The target is a tautomerase enzyme from Gimesia aquarii, possibly a single domain of it, and the starting design is a 71-residue minibinder. Every structure and every binding outcome described here is computed; none is measured.

Target sequence: MPVIDIQYQKGALSEAAKTELPTKLGQIAIGYEGLEGSQFAKEFTWVYLHEMPANHVTQVSGAPPKPIYRLRFTTLQSLLNNENKHRLGEDVTRAIYEAEGSVWDEEEAYNRVWVFFEDVSEGDWIAGARINSLKGLRDKLAEERQEAAC
Starting design: NPLSDEEIDKIVNIYFNAIMIKRLMDPAIGALSDEELAQKFYDHLKKQGVSEEDIEAALQRFRAKLEADSQ

Here is the predicted structure of the unmutated complex.
Amino acid sequence: MPVIDIQYQKGALSEAAKTELPTKLGQIAIGYEGLEGSQFAKEFTWVYLHEMPANHVTQVSGAPPKPIYRLRFTTLQSLLNNENKHRLGEDVTRAIYEAEGSVWDEEEAYNRVWVFFEDVSEGDWIAGARINSLKGLRDKLAEERQEAAC
Amino acid sequence: NPLSDEEIDKIVNIYFNAIMIKRLMDPAIGALSDEELAQKFYDHLKKQGVSEEDIEAALQRFRAKLEADSQ
């Protein structure tokens, strides 16, 4: 159940891709958390598209020859281990290539798509007026499963 | 350097709630016994470079949490 931010330049993604990509990014992330079966996790996974004017996205060397992307996944600590973070990063990089209609090229992607993880320490995530904690998440998921069984 | 009681409690609480989420949501984790969960916690702390003395103190607290949760 992360907050997902993706920064990209105007023209990189079609309108259809902008409609489809957010859901795909969220589903990939929830899947690696093991929460894909939870409606609560889906509602608590937010995706923000940050479309930039093309001249506001550059490499220090000049305009990038192809669009470049910065993704940030903000999640509660301990929901993703380092291997899951690596696999998640690979899958979302491929999802971006698919969304662009680009042929997969791992060497090219090294300098095109960067994925960052920001683990939120227990106590540091406030959702409305409440602490969004691992225990609170556990309790909510248990409640959800109880309601589904009825 | 040995970990303080507060540091051990924090490590235990974080891992316990995270693995209990997995136990609830992941059938493979849900099938594990309390002893198998304790072994996963041991392996995790070992990979983090925690001393055997601190691991034993953490496992004692972790097992107590598992027992309390089953009631």

The binder lays its first helix against a target surface built from a helix (Leu134 to Arg145) and nearby loops. Binder Ile21 packs on target Leu134, Leu137, Arg138 and Leu141, while binder Leu24 and Met25 cover Leu141 and its neighbors. Binder Ile14 and Ala18 face the loop residues Gln77 and Ser78, with Ile14 also meeting Glu122. Binder Lys22 hydrogen-bonds to the backbone of Glu33 and Leu79. From helix 4, binder Asp69 forms a salt bridge with target Arg138.

The first mutant carries p.Asn17Glu. In the starting design, binder Asn17 sits on helix 1 and packs on target Leu134 and Lys135. The mutant scores above the starting design and becomes the working design. Glu17 keeps both contacts and adds a salt bridge with target Arg138, so the gain probably comes from placing negative charge beside a positive patch.

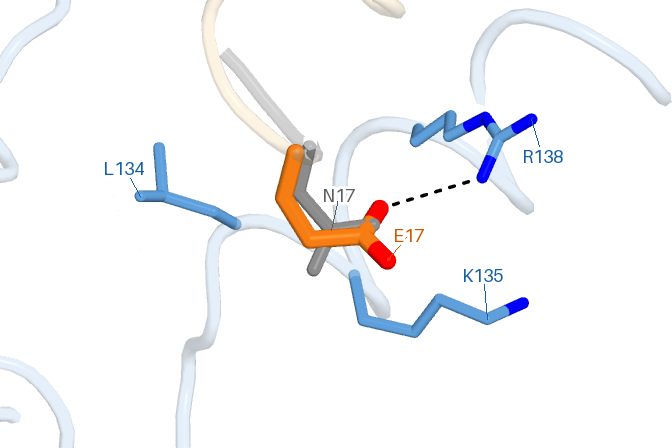
p.Asn17Glu, with the old side chain in gray, the new one in orange and target Leu134, Lys135 and Arg138 in blue. Here and below, any dashes link polar atoms that lie close in one sampled model; some don't hold up in repeat predictions, and the text doesn't count them.

The next mutant combines p.Asn1Ser, p.Glu17Asn and p.Val50Ala. Glu17 holds the contacts just described; Asn1 and Val50, both in loops, have no steady target contact. This mutant scores below the working design, which stays unchanged. Asn17 still packs on Leu134 and Lys135 but has no salt bridge, and binder Ala18 loses Ser78. Lost charge at 17 is a likely factor, though the edits came together.

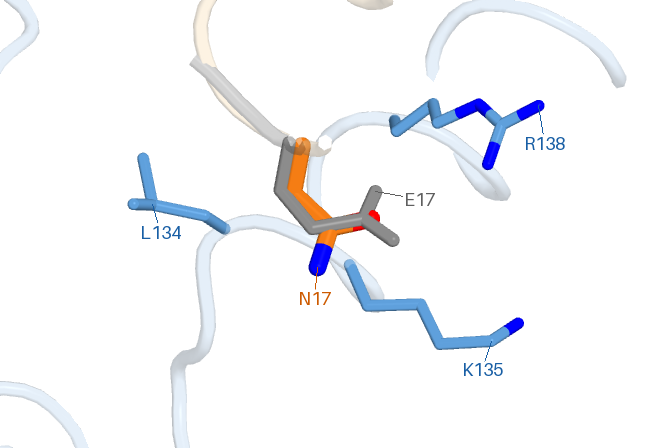
p.Glu17Asn beside target Leu134, Lys135 and Arg138.

Three helix 1 edits follow: p.Glu17Leu, p.Ala18Pro and p.Leu24Arg. Ala18 packs on target Ser78; Leu24 packs on Leu141, Ala142 and Arg145, and its backbone hydrogen-bonds to Arg145. The mutant is predicted to destabilize the complex severely, and none of its edits is kept. The model gives no reliable placement, so new contacts cannot be read. Arg24 would bring positive charge toward Arg145, which may contribute, but the edits cannot be separated.

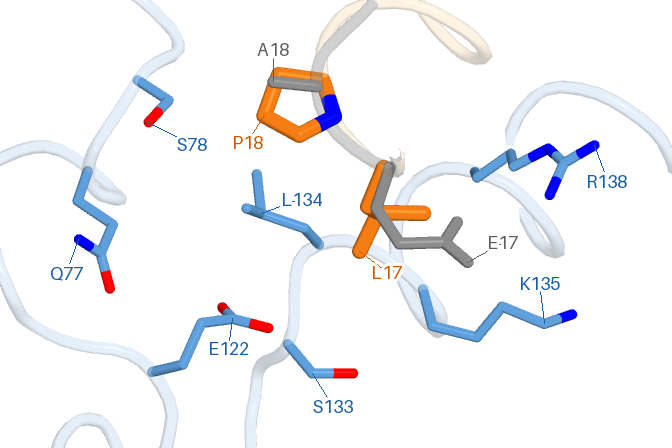
p.Glu17Leu and p.Ala18Pro laid onto the earlier pose, near target Gln77, Ser78, Glu122, Leu134, Lys135 and Arg138.

Now p.Phe16Tyr, p.Met20Glu and p.Ile21Asp are tried together. Phe16 only grazes target Arg138, Met20 packs on it, and Ile21 packs on Leu134, Leu137 and Arg138. Far below the working design is where this mutant scores, so the design does not change. Its binding pose is not trustworthy. Charged Asp21 is probably a poor match for the leucines, but its share of the loss is unknown.

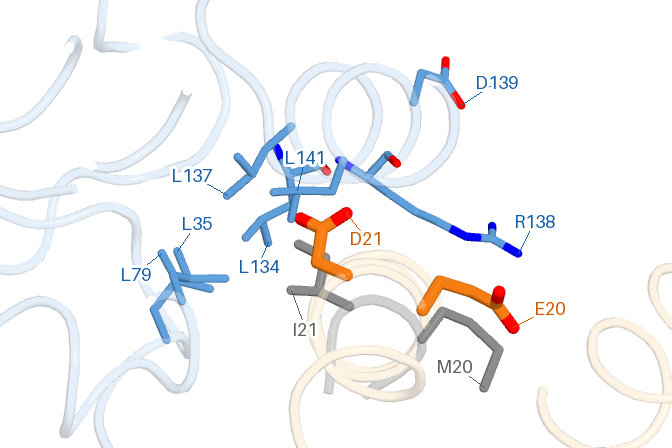
p.Met20Glu and p.Ile21Asp laid onto the earlier pose, near target Leu134, Leu137, Arg138 and Leu141.

Another mutant joins p.Phe16Leu, p.Glu17Asn and p.Lys22Arg. The working design has Phe16 at the edge of Arg138, Glu17 in its salt bridge, and Lys22 bonded to the backbone of Glu33 and Leu79. The mutant is predicted to destabilize the complex by a large margin and is set aside. No dependable pose emerges. Since the starting design held its pose with Asn17, that edit alone seems an unlikely explanation; the contacts say no more.

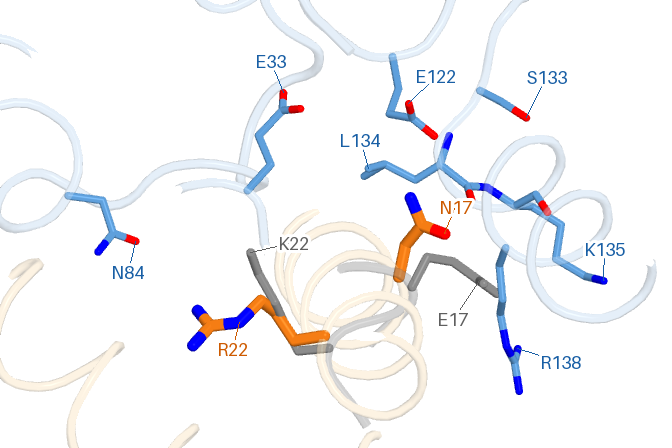
p.Glu17Asn and p.Lys22Arg laid onto the earlier pose, near target Glu33, Glu122, Leu134, Lys135 and Arg138.

At the binder's first residue, p.Asn1Ser is made alone. Asn1 has no steady contact with the target. The mutant scores level with the working design, which is retained. Ser1 makes no steady contact either, which fits a position that contributes little to the interface.

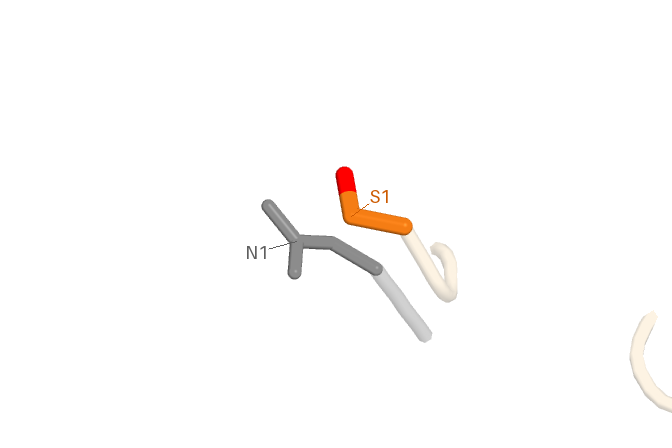
p.Asn1Ser, with no target residue close enough to be drawn.

The edit p.Ile21Trp changes the residue that packs on target Leu134, Leu137 and Arg138. It is predicted to destabilize the complex greatly, and Ile21 stays. The model no longer places the binder with confidence. Tryptophan is much larger than isoleucine, so this closely packed spot may lack room for it.

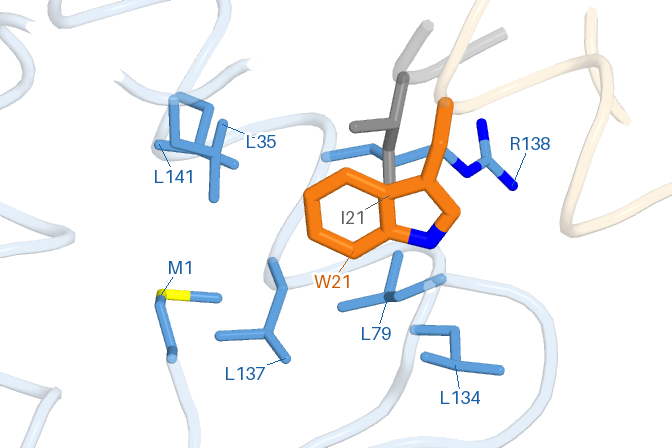
p.Ile21Trp near target Leu35, Leu79, Leu134, Leu137, Arg138 and Leu141.

Position 17 returns with p.Glu17Arg, which replaces the partner of target Arg138 and neighbor of Leu134 and Lys135. This mutant scores far below the working design, and Glu17 remains. No firm pose is found. Arginine reverses the charge, and repulsion from Arg138 and Lys135 is the likely reason.

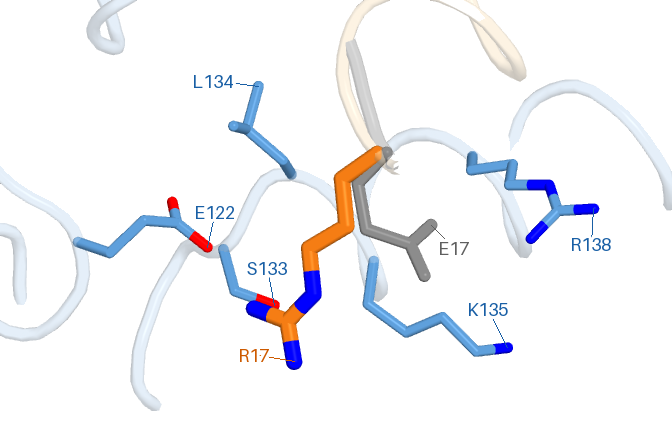
p.Glu17Arg laid onto the earlier pose, near target Glu122, Ser133, Leu134, Lys135 and Arg138.

A triple mutant has p.Glu17Lys, p.Ala18Lys and p.Asp69Gln. Glu17 and Asp69 each form a salt bridge with target Arg138, and Ala18 packs on Ser78. The prediction is a strongly destabilized complex, so all three edits are dropped. The pose is too uncertain to interpret. Together the edits remove two negative charges and add two positive ones facing a basic patch, a plausible cause that cannot be assigned to any one of them.

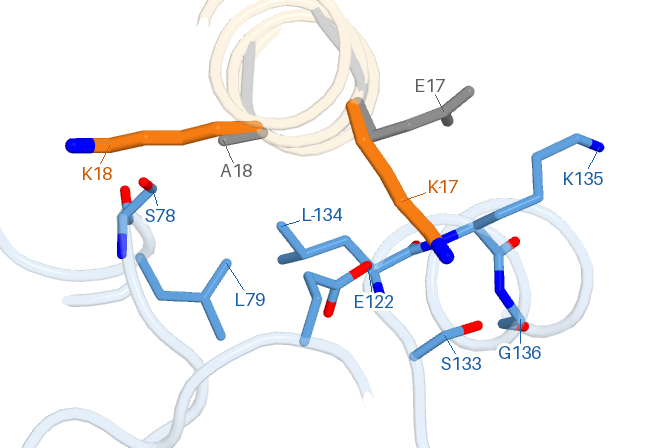
p.Glu17Lys and p.Ala18Lys laid onto the earlier pose, near target Ser78, Leu79, Glu122, Leu134 and Lys135.

Next come p.Ile14Thr, p.Phe16Trp and p.Lys22Gln. Ile14 packs on target Gln77 and Glu122, Phe16 grazes Arg138, and Lys22 bonds to the backbone of Glu33 and Leu79. The mutant scores below the working design and is not adopted. Thr14 keeps only Gln77, Trp16 still just grazes Arg138, and Gln22 merely brushes Ser78 and Leu79. Asp69 also loses its salt bridge. Smaller, more polar Thr14 may weaken the packing, but the edits are not separated.

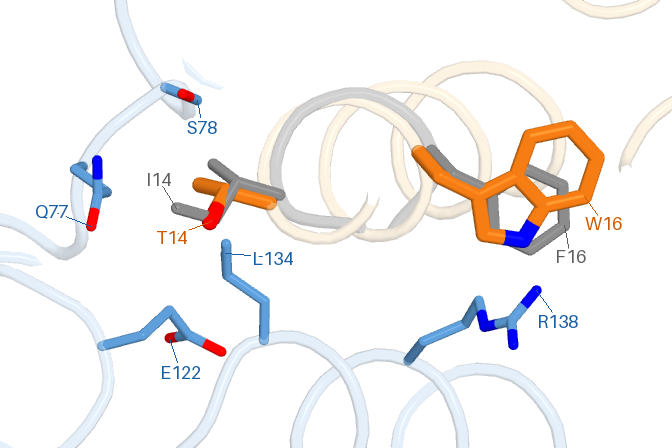
p.Ile14Thr and p.Phe16Trp near target Gln77, Ser78, Glu122, Leu134 and Arg138.

Lys22 is then edited alone, as p.Lys22Glu, which puts its hydrogen bonds to the backbone of target Glu33 and Leu79 at stake. The mutant scores about the same as the working design, and Lys22 is kept. Glu22 has no steady contact, and Ala18 loses Ser78. The lost contacts do not explain the unchanged score; perhaps those bonds add little here.

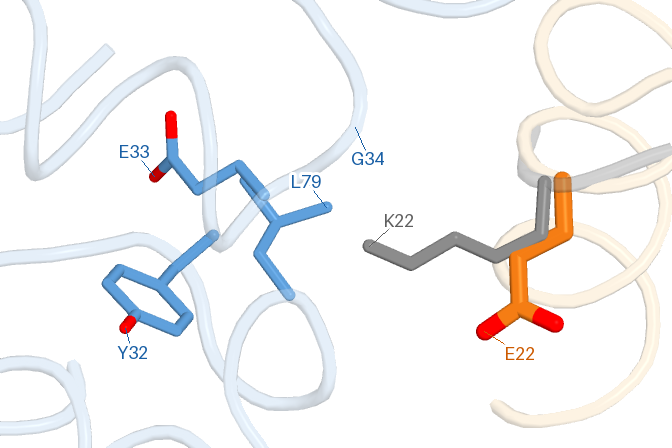
p.Lys22Glu near target Tyr32, Glu33, Gly34 and Leu79.

On helix 4, p.Asp69Tyr replaces the residue that forms a salt bridge with target Arg138. The mutant scores below the working design, so Asp69 stays. Tyr69 hydrogen-bonds to Arg138, while Ile14 loses Glu122. Tyrosine is neutral, and that bond probably does not make up for the lost charge pairing.

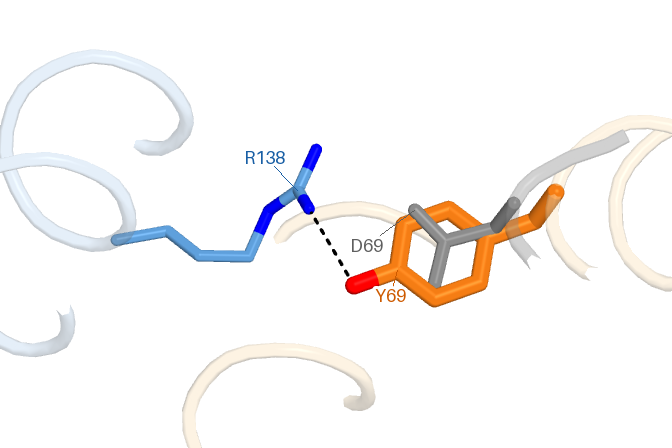
p.Asp69Tyr beside target Arg138.

The following mutant unites p.Glu17Gln, p.Ile21Arg and p.Leu24Ile. These replace the salt bridge to target Arg138, the packing on Leu134, Leu137 and Arg138, and the packing on Leu141, Ala142 and Arg145. It is predicted to destabilize the complex heavily, leaving the working design as it was. No pose can be trusted. Arg21 would set positive charge near Arg138 and among leucines, a likely handicap, though not one isolated here.

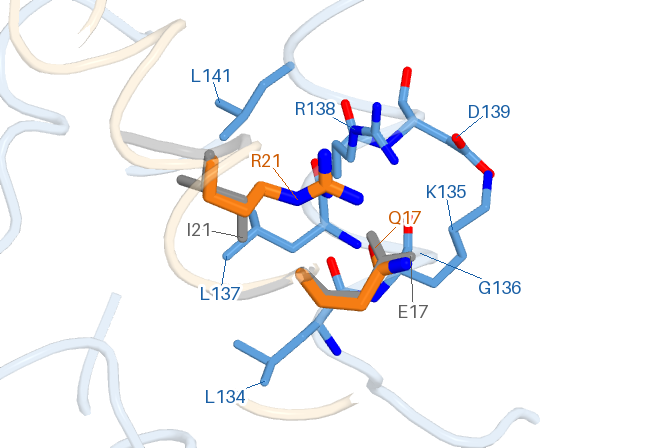
p.Glu17Gln and p.Ile21Arg laid onto the earlier pose, near target Leu134, Lys135, Leu137, Arg138 and Leu141.

By itself, p.Glu17Gln swaps the charged side chain for a neutral one of similar size. Glu17 packs on target Leu134 and Lys135 and pairs with Arg138. The mutant scores below the working design, and glutamate is retained. Gln17 keeps the packing and hydrogen-bonds to Arg138, so the missing negative charge is the likeliest reason.

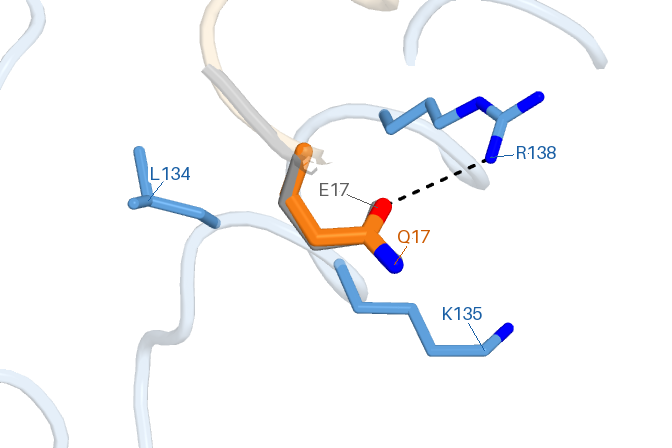
p.Glu17Gln beside target Leu134, Lys135 and Arg138.

The same residue is also changed to an aromatic one, p.Glu17Tyr, again replacing the salt bridge with target Arg138 and the packing on Leu134 and Lys135. This mutant matches the working design without passing it, so Glu17 is kept. Tyr17 retains the packing but not the salt bridge; Ala18 loses Ser78, and Lys22 loses its bond to Leu79. Tyrosine's larger aromatic surface may offset the missing charge.

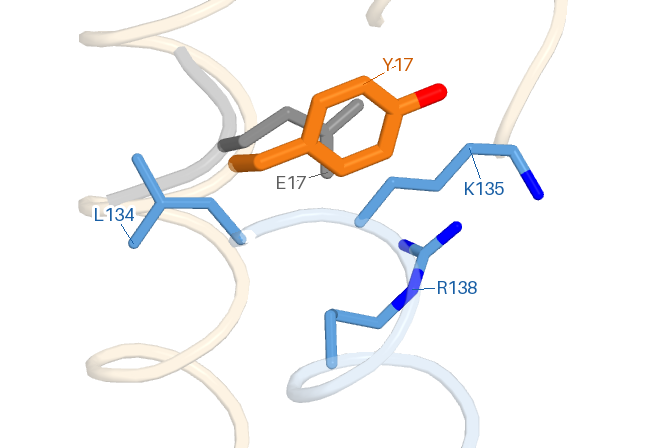
p.Glu17Tyr beside target Leu134, Lys135 and Arg138.

One turn of attention to its neighbor gives p.Ala18Val. Ala18 packs on target Ser78. The mutant is predicted to stabilize the complex and becomes the working design, now with Glu17 and Val18. Val18 packs on both Ser78 and Leu134, although Ile14 loses Glu122 and Lys22 loses its bond to Leu79. The larger hydrophobic side chain probably gains more than those losses cost.

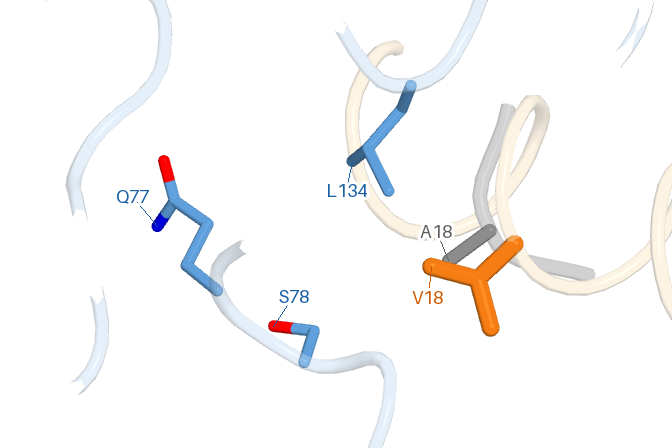
p.Ala18Val near target Gln77, Ser78 and Leu134.

The edit p.Ile21Leu exchanges one hydrophobic residue for another of the same size but different shape. Ile21 now packs on target Leu134, Leu137, Arg138 and Leu141. The mutant scores below the working design, and isoleucine stays. Leu21 keeps every contact except Leu134, suggesting that shape matters here as well as greasiness.

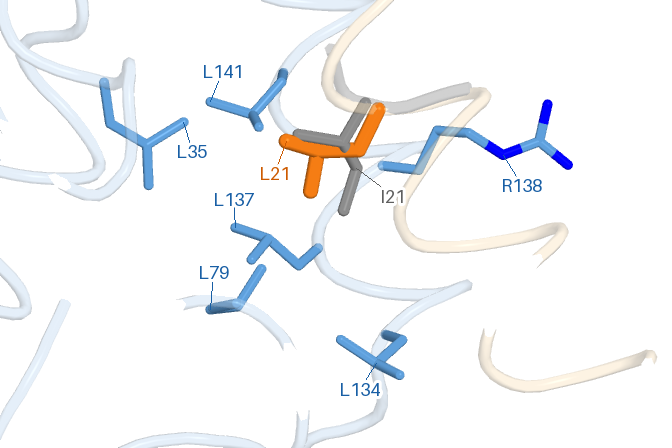
p.Ile21Leu near target Leu134, Leu137, Arg138 and Leu141.

Then p.Glu17Gln, p.Met20Trp and p.Ile21Trp are combined. Glu17 pairs with target Arg138, Met20 packs on it, and Ile21 has the four contacts just listed. Predicted to destabilize the complex by a wide margin, the mutant is rejected. The model settles on no clear pose. Trp21 had the same effect alone in the earlier working design, so its bulk is a likely contributor, while Trp20 remains untested by itself.

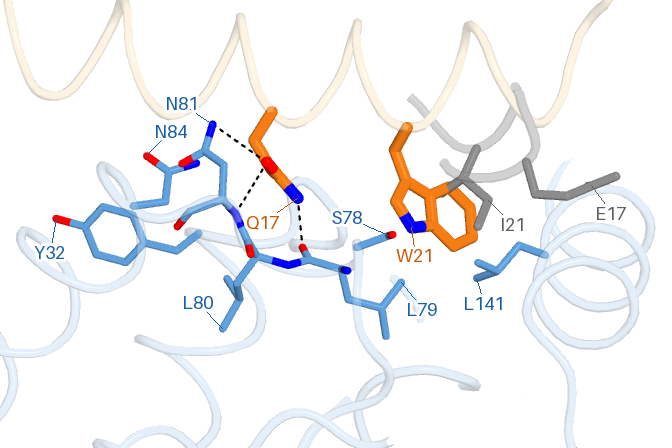
p.Glu17Gln and p.Ile21Trp, with target Ser78, Leu79, Leu80 and Leu141 among the residues drawn.

A further mutant makes p.Asn13Tyr, p.Tyr15Gln and p.Gln48Glu. Asn13 and Tyr15 lie on helix 1 and Gln48 on helix 3; none has a steady target contact. The mutant scores above the working design, and all three edits are carried forward. Tyr13 packs on target Glu122 and Lys135 and hydrogen-bonds to Glu122 and to the backbone of Lys135. Gln15 only skims Ser78, Glu48 touches nothing steadily, and Ile14 gains Leu134. Binder Arg23 now lies near Arg138, a like-charge pairing that is not expected to help. Tyr13, both aromatic and polar, is the likeliest source of the gain, but the edits were not tested apart.

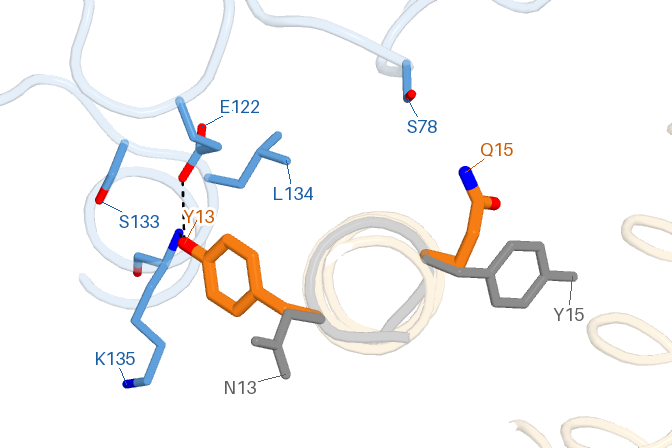
p.Asn13Tyr and p.Tyr15Gln near target Ser78, Glu122, Ser133, Leu134 and Lys135.

This last mutant is the best design overall, and it scores far above the starting design. It carries Tyr13, Gln15, Glu17, Val18 and Glu48, and its interface is modelled with confidence.

Final design: NPLSDEEIDKIVYIQFEVIMIKRLMDPAIGALSDEELAQKFYDHLKKEGVSEEDIEAALQRFRAKLEADSQ

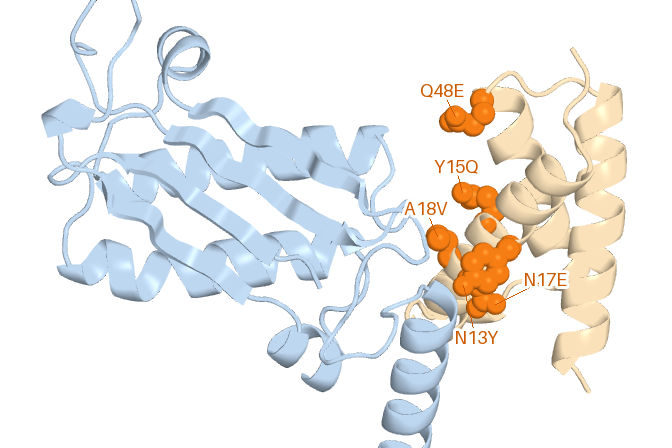
The whole final complex, with the target in pale blue, the binder in pale orange and the side chains that differ from the start as orange spheres.

For this target, the predictions favor a binder helix that is greasy at its center and negatively charged where it meets Arg138. Position 21 carries much of the interface and favors isoleucine: leucine costs something, tryptophan costs a great deal, and charged residues appear only in failed combinations. Position 18 favors a modest hydrophobic side chain, with valine ahead of alanine; proline and lysine fared badly, but only alongside other edits.

Position 17 favors glutamate. Glutamine is weaker, arginine is much worse, and tyrosine equals glutamate, so charge is not the only workable answer. At position 69, aspartate is favored over tyrosine. Leu24, Met25 and Ile14 supply further hydrophobic packing, and the few changes tried at 14 and 24 came only in losing combinations. Tyrosine at 13 looks promising beside Glu122 and Lys135, with its share of the gain still unproven.

What the predictions disfavor most clearly is positive charge at 17, facing Arg138 and Lys135, and excess bulk at 21. They also suggest that a visible contact is not always a valuable one: Lys22 can lose its hydrogen bonds with no predicted penalty.